Biochemist: What is the target, and where does the binder sit on it?

Structural biologist: It is Rpo11, a subunit of DNA-directed RNA polymerase from Thermoproteaceae. The modelled site spans a helical surface, a neighbouring strand and the loop between them.

Biochemist: The target sequence, possibly just one domain, is: MPRIKVKSIKLSGDYMEVTVEGEDYTVMSPLLTYILQDPEVEFATFDMDHPLLRNITLKLRTKGKDPLKVLEDAVNRILNDIGELEGKLMPQLGVGNVEAEKGQ

The starting binder is a nanobody: QLQLVESGGGLVQPGGSLRLSCEASGSISGIDARAWYRQAPGKQRELVAWILSSGGITYADSVKGRFTISRDNAKNTVYLQMNSLRPEDTAIYYCAAILLENFRATRHWGKGTPVTVSS

Predicted starting complex, target first:
């Protein structure tokens, strides 16, 4: 899987731009929805300045909450959801049996 | 043009149950998630439950095991089943829809439905 590289972060009060290299829109779209679950978020967008260079800029505005904290929380929610899915699927797949969460 | 209309709120005794409904109408294409939030007097609005269009569900820790979000896509409606209600659940409950259009995500709020849990 390509490794995401953060190229720049511009933070101005309740607004932030984060430019990353190495991803396309299909990978970034779920992140926008997770960002918007925080009620302090007004909007989140991304665009691609140079399609051949694969640079994506995330733009995020809040009502006063630290936008970096919002982004960190959103990423953590994604990681937690992925971890929950893995915990539910791996015991059902059965091969190489590793211990799953008890009571599941 | 998207409209969200909540219903099902009211007064209920502790330990009781309520089922909230939220019907979406108008410009419903582009909805990527549906959610319930609540705002108690003197507190900030908080996420209660959300459901992705793909089916993923998450709950706030304070309601896990007591509340269930579900949806009926044919009616463009999401539900919040609230069981074992406590006075601390007293709040105005807002449904929300997350729209993803033209690479921009925004949230649309319903008007809210009050829920009071009191003996």
């Amino acid at each position: 899987m390509p490794r995401i590289k953060v190229k720049s972060i511009k933070l101005s009060g309740d607004y932030m731009e984060v430019t990353v290299e190495g991803e396309d829109y299909t990978v970034m779209s779920p992140l926008l929805t997770y960002i918007l679950q925080d009620p302090e978020v007004e909007f989140a967008t991304f665009d691609m300045d140079h399609p051949l260079l694969r640079n994506i800029t995330l733009k995020l505005r809040t009502k006063g909450k630290d936008p970096l904290k919002v982004l960190e929380d959103a990423v953590n929610r994604i990681l937690n959801d992925i971890g929950e899915l893995e915990g539910k699927l791996m015991p059902q797949l059965g091969v190489g049996n590793v211990e799953a969460e008890k009571g599941q | 043009q998207l409209q969200l209309v909540e219903s099902g709120g009211g007064l209920v005794q502790p330990g009781g149950s309520l089922r909230l409904s939220c019907e979406a109408s108008g410009s419903i294409s582009g909805i990527d998630a549906r959610a319930w939030y609540r705002q108690a007097p003197g507190k900030q609005r908080e996420l209660v439950a959300w459901i992705l269009s793909s089916g993923g569900i998450t709950y706030a820790d304070s309601v896990k095991g007591r509340f269930t979000i579900s949806r009926d896509n044919a009616k463009n409606t999401v539900y919040l089943q609230m069981n074992s209600l406590r006075p601390e659940d007293t709040a105005i409950y807002y449904c929300a829809a997350i729209l993803l259009e033209n690479f921009r995500a925004t949230r649309h709020w319903g008007k809210g439905t009050p829920v009071t849990v009191s003996s």

How should I read the outcomes?

Structural biologist: Every structure and outcome here is a computed view of the interface, and none is a laboratory measurement. Each step mutates the working design, the best binder so far, and is compared with it. Numbering is sequential along each chain rather than by an antibody scheme.

Biochemist: The first step changes Leu100 to Ile and Phe103 to Asn, both in CDR3. What happens?

Structural biologist: The pair is favored by the calculation and enters the working design. Leu100 rests against target Leu32, whereas Ile only grazes target Ser29, Leu32 and Thr33. Asn103 gives up Phe's contact with target Tyr25 but keeps the packing and backbone hydrogen bond with target Phe46. These contacts don't explain the gain, and neither mutation can take sole credit.

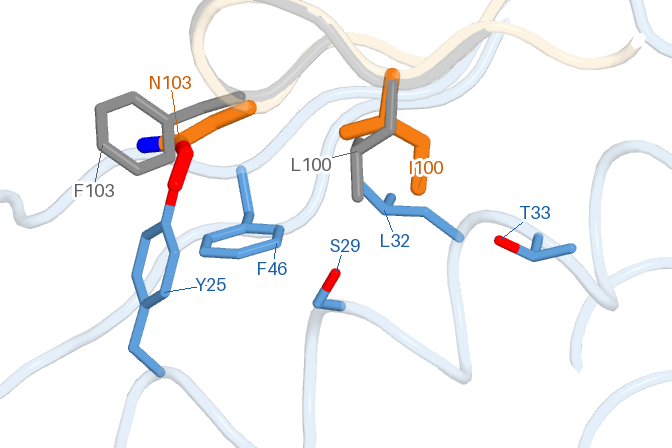
Phe103 to Asn and Leu100 to Ile near target Tyr25, Leu32 and Phe46, with old side chains gray, new ones orange and target residues blue. Throughout, dashed lines are the polar contacts of just the one model drawn; a bond that most other predictions lack is treated as absent in the text.

Biochemist: What about Trp50 to Phe and Thr58 to Val in CDR2, with Thr106 to Pro in CDR3?

Structural biologist: That underperforms badly in silico, leaving no reliable pose. Trp50 lies against target Thr33 and Gln37, while both threonines are peripheral. A smaller ring may cover the helix poorly, or proline may distort CDR3.

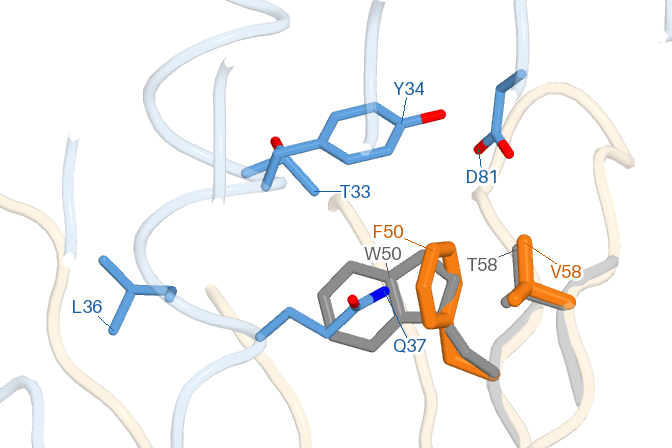
Trp50 to Phe and Thr58 to Val, overlaid on the earlier pose near target Thr33, Gln37 and Asp81.

Biochemist: And Leu52 to Val in CDR2, with Asn103 to Leu and Ala105 to Trp in CDR3?

Structural biologist: The calculation strongly disfavors them and cannot place the binder with confidence. Leu52 only brushes the target, but Ala105 nestles against target Leu32 and Leu36 while its backbone pairs with target Ala44. Tryptophan may not fit there, though the other mutations could also matter.

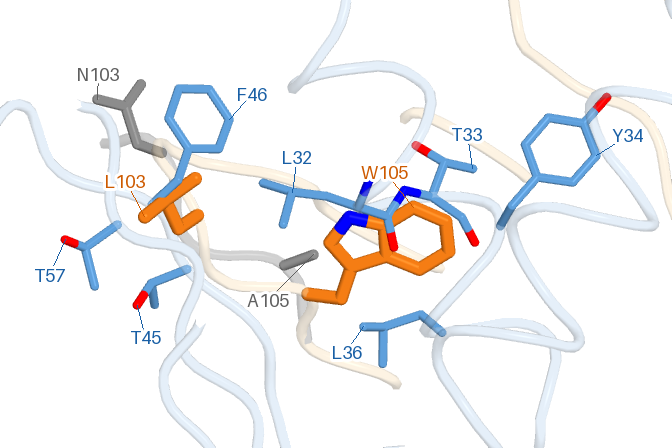
Asn103 to Leu and Ala105 to Trp, overlaid on the earlier pose near target Leu32, Leu36 and Phe46.

Biochemist: How does Asn103 to Leu fare alone?

Structural biologist: It underperforms by a wide margin in silico. Asn103 pairs with the backbone of target Phe46, and with Leu no dependable pose emerges. Phe makes that same bond in the starting design, so hydrophobicity alone is an unlikely cause. The contacts leave this unexplained.

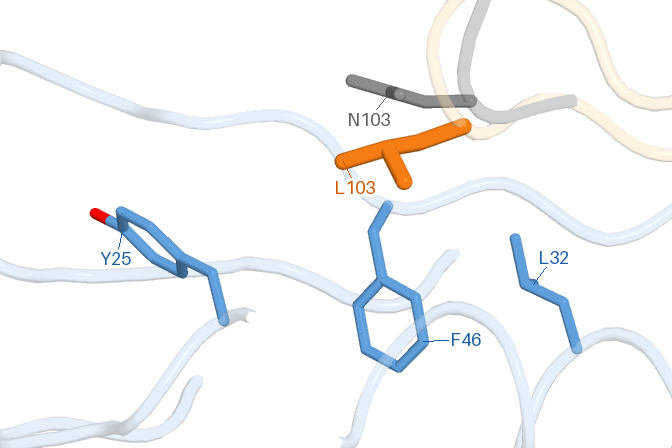
Asn103 to Leu beside target Tyr25, Leu32 and Phe46.

Biochemist: Next come Ile100 to Leu, Asn103 to Asp and Arg107 to Gln, all in CDR3.

Structural biologist: They are heavily disfavored by the calculation, and the pose is uncertain. Arg107 hydrogen-bonds to the backbone of target Leu36, Asp38, Pro39 and Val41. Its guanidinium group suits a cluster of carbonyls, which the shorter, neutral Gln probably cannot span. The new charge at binder position 103 may also hurt.

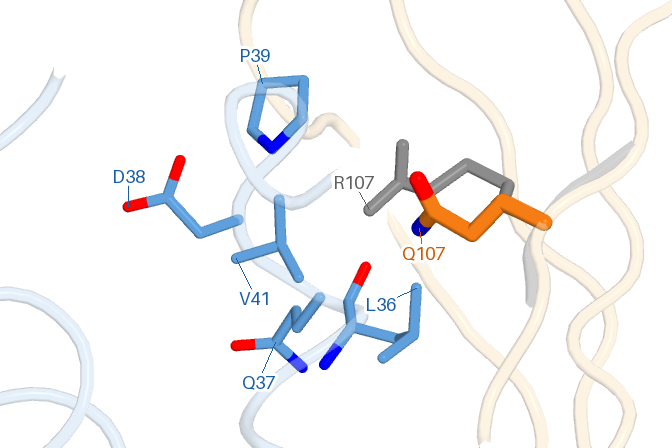
Arg107 to Gln, overlaid on the earlier pose near target Leu36, Asp38, Pro39 and Val41.

Biochemist: What of Thr58 to Tyr, Ile98 to Val and Thr106 to Phe?

Structural biologist: This variant underperforms in silico, though it keeps a pose. In CDR3, Ile98 meets target Leu36, and Val reaches target Thr33 as well. Neither new aromatic ring finds a lasting partner, and binder Arg104 loses its packing against target Phe43. That loss may contribute.

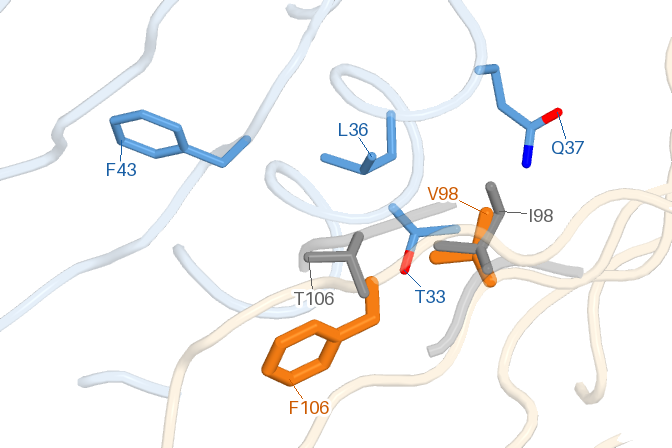
Ile98 to Val and Thr106 to Phe near target Thr33, Leu36 and Phe43.

Biochemist: Suppose the only mutation is Arg104 to Ile, in CDR3.

Structural biologist: It comes out about level in silico, so the working design keeps Arg. Arg104 lies across target Phe43 and Thr45, while Ile holds only the threonine. Binder Asn103 gains a backbone hydrogen bond to target Thr45, perhaps offsetting the loss.

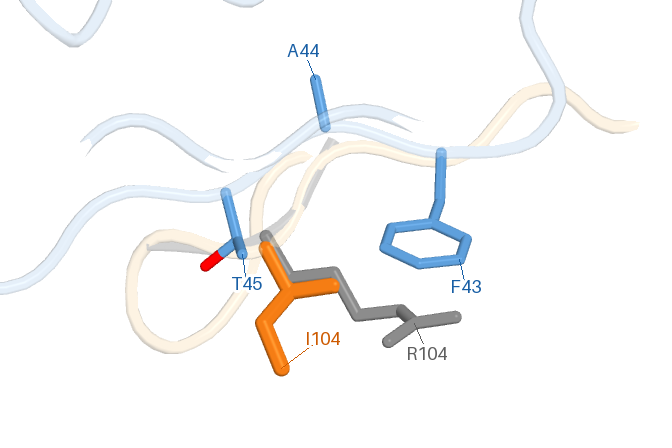
Arg104 to Ile beside target Phe43, Ala44 and Thr45.

Biochemist: How about Asp32 to Tyr in CDR1, with Ala105 to Val?

Structural biologist: The pair is strongly disfavored by the calculation, with no trustworthy placement. Asp32 hydrogen-bonds to target Thr33, and Ala105 sits close against the target's leucines. Both replacements add bulk, so either could crowd the interface.

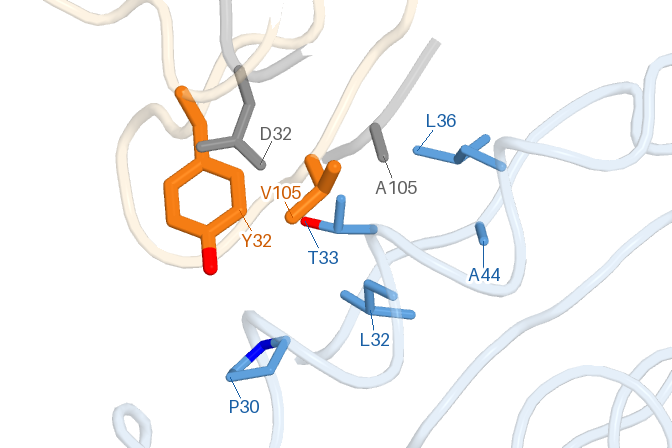
Ala105 to Val and Asp32 to Tyr near target Leu32, Thr33, Leu36 and Ala44.

Biochemist: And Ile98 to Leu by itself?

Structural biologist: It greatly underperforms in silico. Ile98 leans on target Leu36, yet its isomer yields no convincing pose. Val preserves a pose in the earlier combination, so I infer that this position prefers branching at the beta carbon, which Ile and Val share.

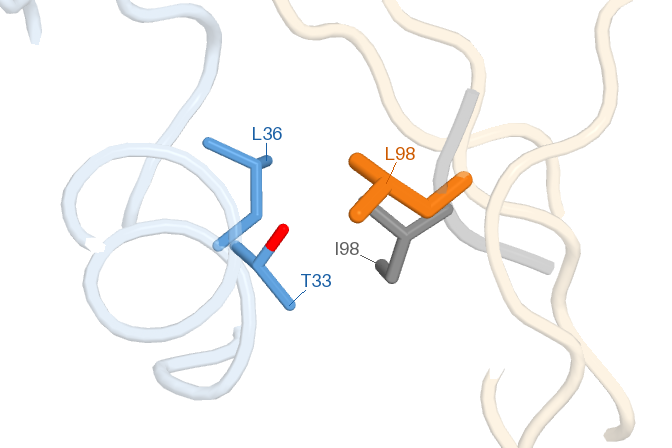
Ile98 to Leu beside target Thr33 and Leu36.

Biochemist: What does Ala105 to Gln do?

Structural biologist: The calculation disfavors it sharply and settles on no clear pose. Here position 105 is isolated. Alanine's methyl group fits against target Leu32 and Leu36, and a larger side chain probably pushes the binder's backbone away from target Ala44. That also fits the variants carrying Trp or Val there.

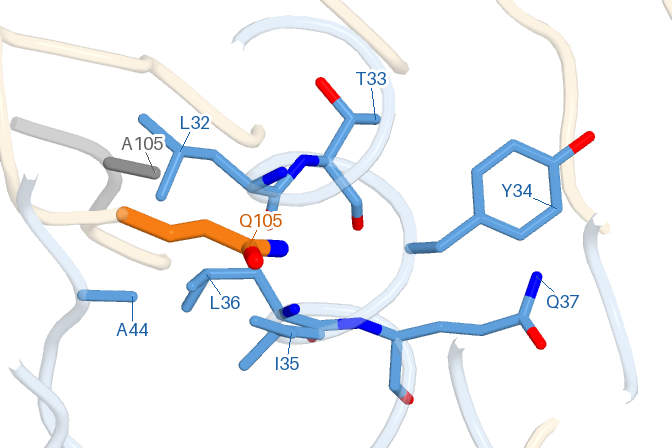
Ala105 to Gln, overlaid on the earlier pose near target Leu32, Leu36 and Ala44.

Biochemist: What about Arg104 to Tyr?

Structural biologist: It outperforms the working design in silico and is carried forward. Like Arg, Tyr covers target Phe43 and Thr45. Binder Ile100 now settles against target Leu32, and binder Asn103 gains a backbone hydrogen bond to target Thr45. Ile104 also brings that bond without an advantage, so the benefit may lie in keeping target Phe43 covered too, with a flat, less flexible side chain.

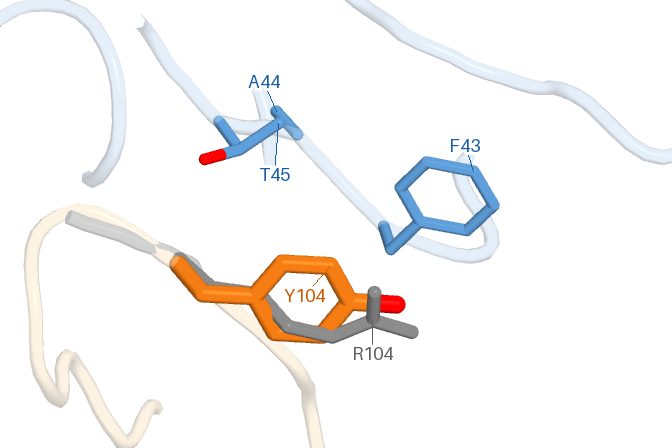
Arg104 to Tyr beside target Phe43, Ala44 and Thr45.

Biochemist: Now take Asp32 to Glu, Glu101 to Ile and Thr106 to Tyr.

Structural biologist: The calculation favors this set, and all three join the working design. Glu32 merely skims target Thr33, where Asp makes a hydrogen bond. CDR3 position 101 has no consistent target contact before or after. Tyr106 brushes target Leu36 and Glu42, much as Thr does. The contacts offer no clear reason for the improvement.

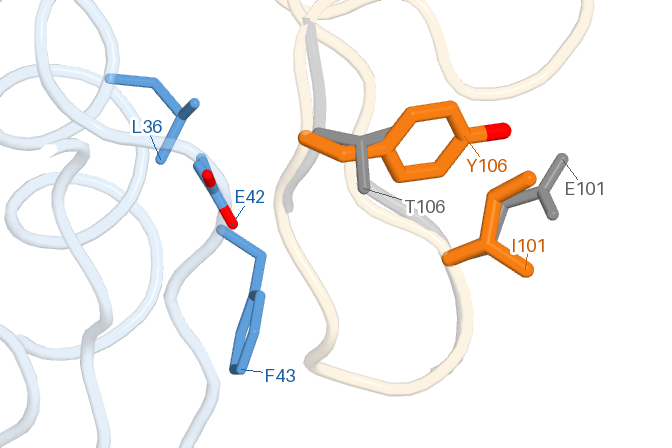
Thr106 to Tyr and Glu101 to Ile, shown with target Leu36, Glu42 and Phe43.

Biochemist: What follows from Ile100 to Phe and Tyr106 to Thr?

Structural biologist: Together they underperform in silico. Phe100 spreads over target Ser29, Leu32 and Thr33, where Ile engages just the leucine, and position 106 keeps its light contacts. Binder Trp50 trades target Tyr34 for Leu36. The larger ring may shift the binder along the helix, or losing Tyr106 may matter, but broader contact does not guarantee a better prediction.

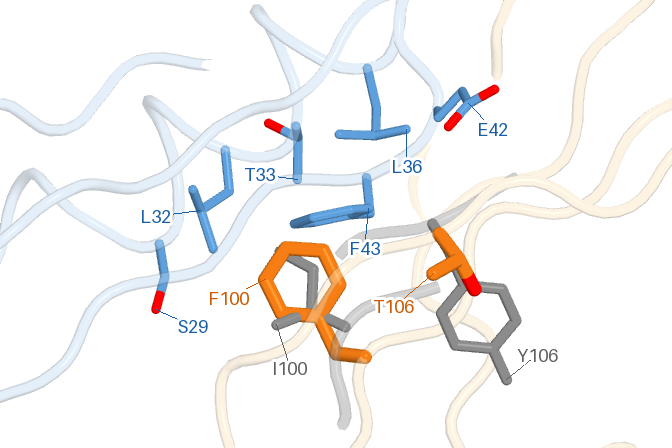
Ile100 to Phe and Tyr106 to Thr near target Ser29, Leu32, Thr33, Leu36 and Glu42.

Biochemist: And Asn103 to Trp, Ala105 to Gln and Arg107 to Leu?

Structural biologist: They are heavily disfavored by the calculation, with no credible pose. The original residues all hydrogen-bond to the target's strand or loop. Gln105 is already damaging alone, and Leu107 has no side-chain donors, so little can be concluded about Trp103.

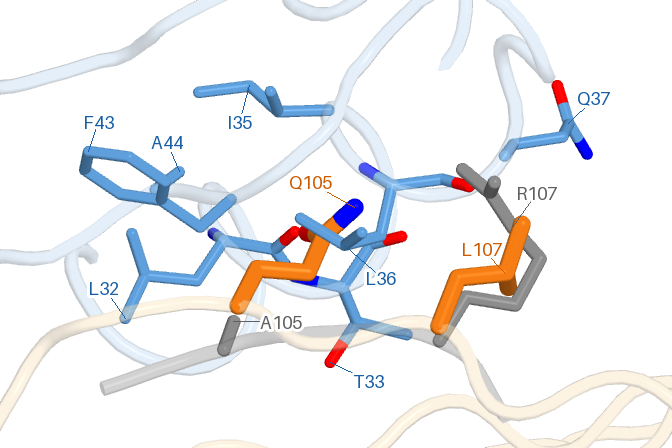
Ala105 to Gln and Arg107 to Leu, overlaid on the earlier pose near target Leu32, Leu36 and Ala44.

Biochemist: How does Arg107 to Val do on its own?

Structural biologist: It underperforms severely in silico, and its placement is unresolved. Arg107 bonds to the backbone of target Leu36, Asp38 and Val41 while lying against target Leu36 and Pro39. Valine has neither the reach nor the polar tip, which suggests that arginine anchors the binder to this loop.

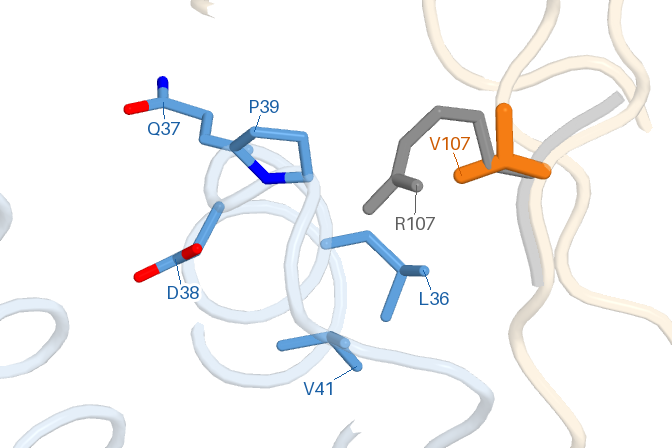
Arg107 to Val beside target Leu36, Asp38, Pro39 and Val41.

Biochemist: What about Ala33 to Leu in CDR1, with Leu52 to Tyr and Ala105 to Val?

Structural biologist: The calculation strongly disfavors the combination and gives no firm pose. Binder Ala33 and Leu52 lightly touch target Thr33, and Ala105 sits snugly between helix and strand. Every mutation adds volume, so crowding is plausible, though its location is uncertain.

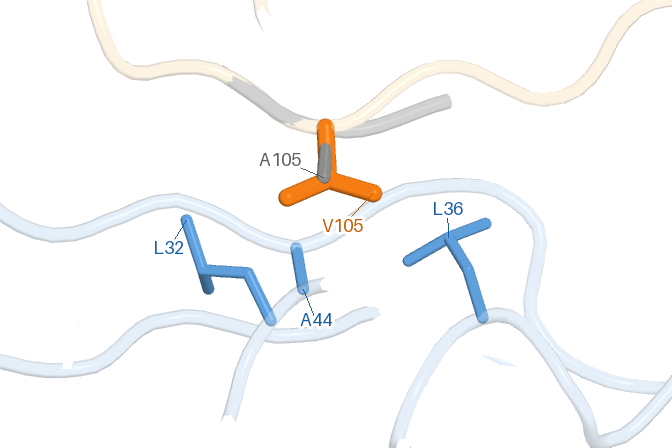
Ala105 to Val, overlaid on the earlier pose near target Leu32, Leu36 and Ala44.

Biochemist: Which design is best overall?

Structural biologist: The one carrying Asp32 to Glu, Leu100 to Ile, Glu101 to Ile, Phe103 to Asn, Arg104 to Tyr and Thr106 to Tyr. It far outperforms the start in silico, with a confidently predicted interface. Its sequence is: QLQLVESGGGLVQPGGSLRLSCEASGSISGIEARAWYRQAPGKQRELVAWILSSGGITYADSVKGRFTISRDNAKNTVYLQMNSLRPEDTAIYYCAAILIINNYAYRHWGKGTPVTVSS

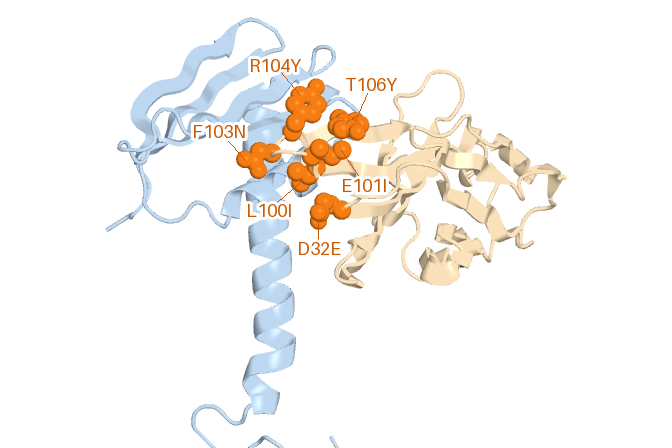
The whole final complex, with the target pale blue, the binder pale orange and side chains that differ from the start as orange spheres.

Biochemist: So what does this target want from a binder?

Structural biologist: The predictions favor a CDR3 that pairs with the target's strand, backbone to backbone, through binder Asn103 and a small Ala105. Between them, aromatic Tyr104 covers target Phe43 and Thr45. Binder Arg107 supplies a long hydrogen-bond donor for the target's loop, while beta-branched Ile98 and Ile100 meet the helix at target Leu36 and Leu32. Binder Trp50 also covers that helix, and framework Tyr37, Leu47 and Trp109 gather around target Gln37 and Pro39, though no step varies those three.

The predictions argue most clearly against enlarging binder Ala105, shortening Arg107, or putting Leu at binder position 98 or 103. Shrinking Trp50 and enlarging Ile100 are disfavored only in combinations. Likewise, binder Glu32, Ile101 and Tyr106 are favored as a set, with their individual roles unknown.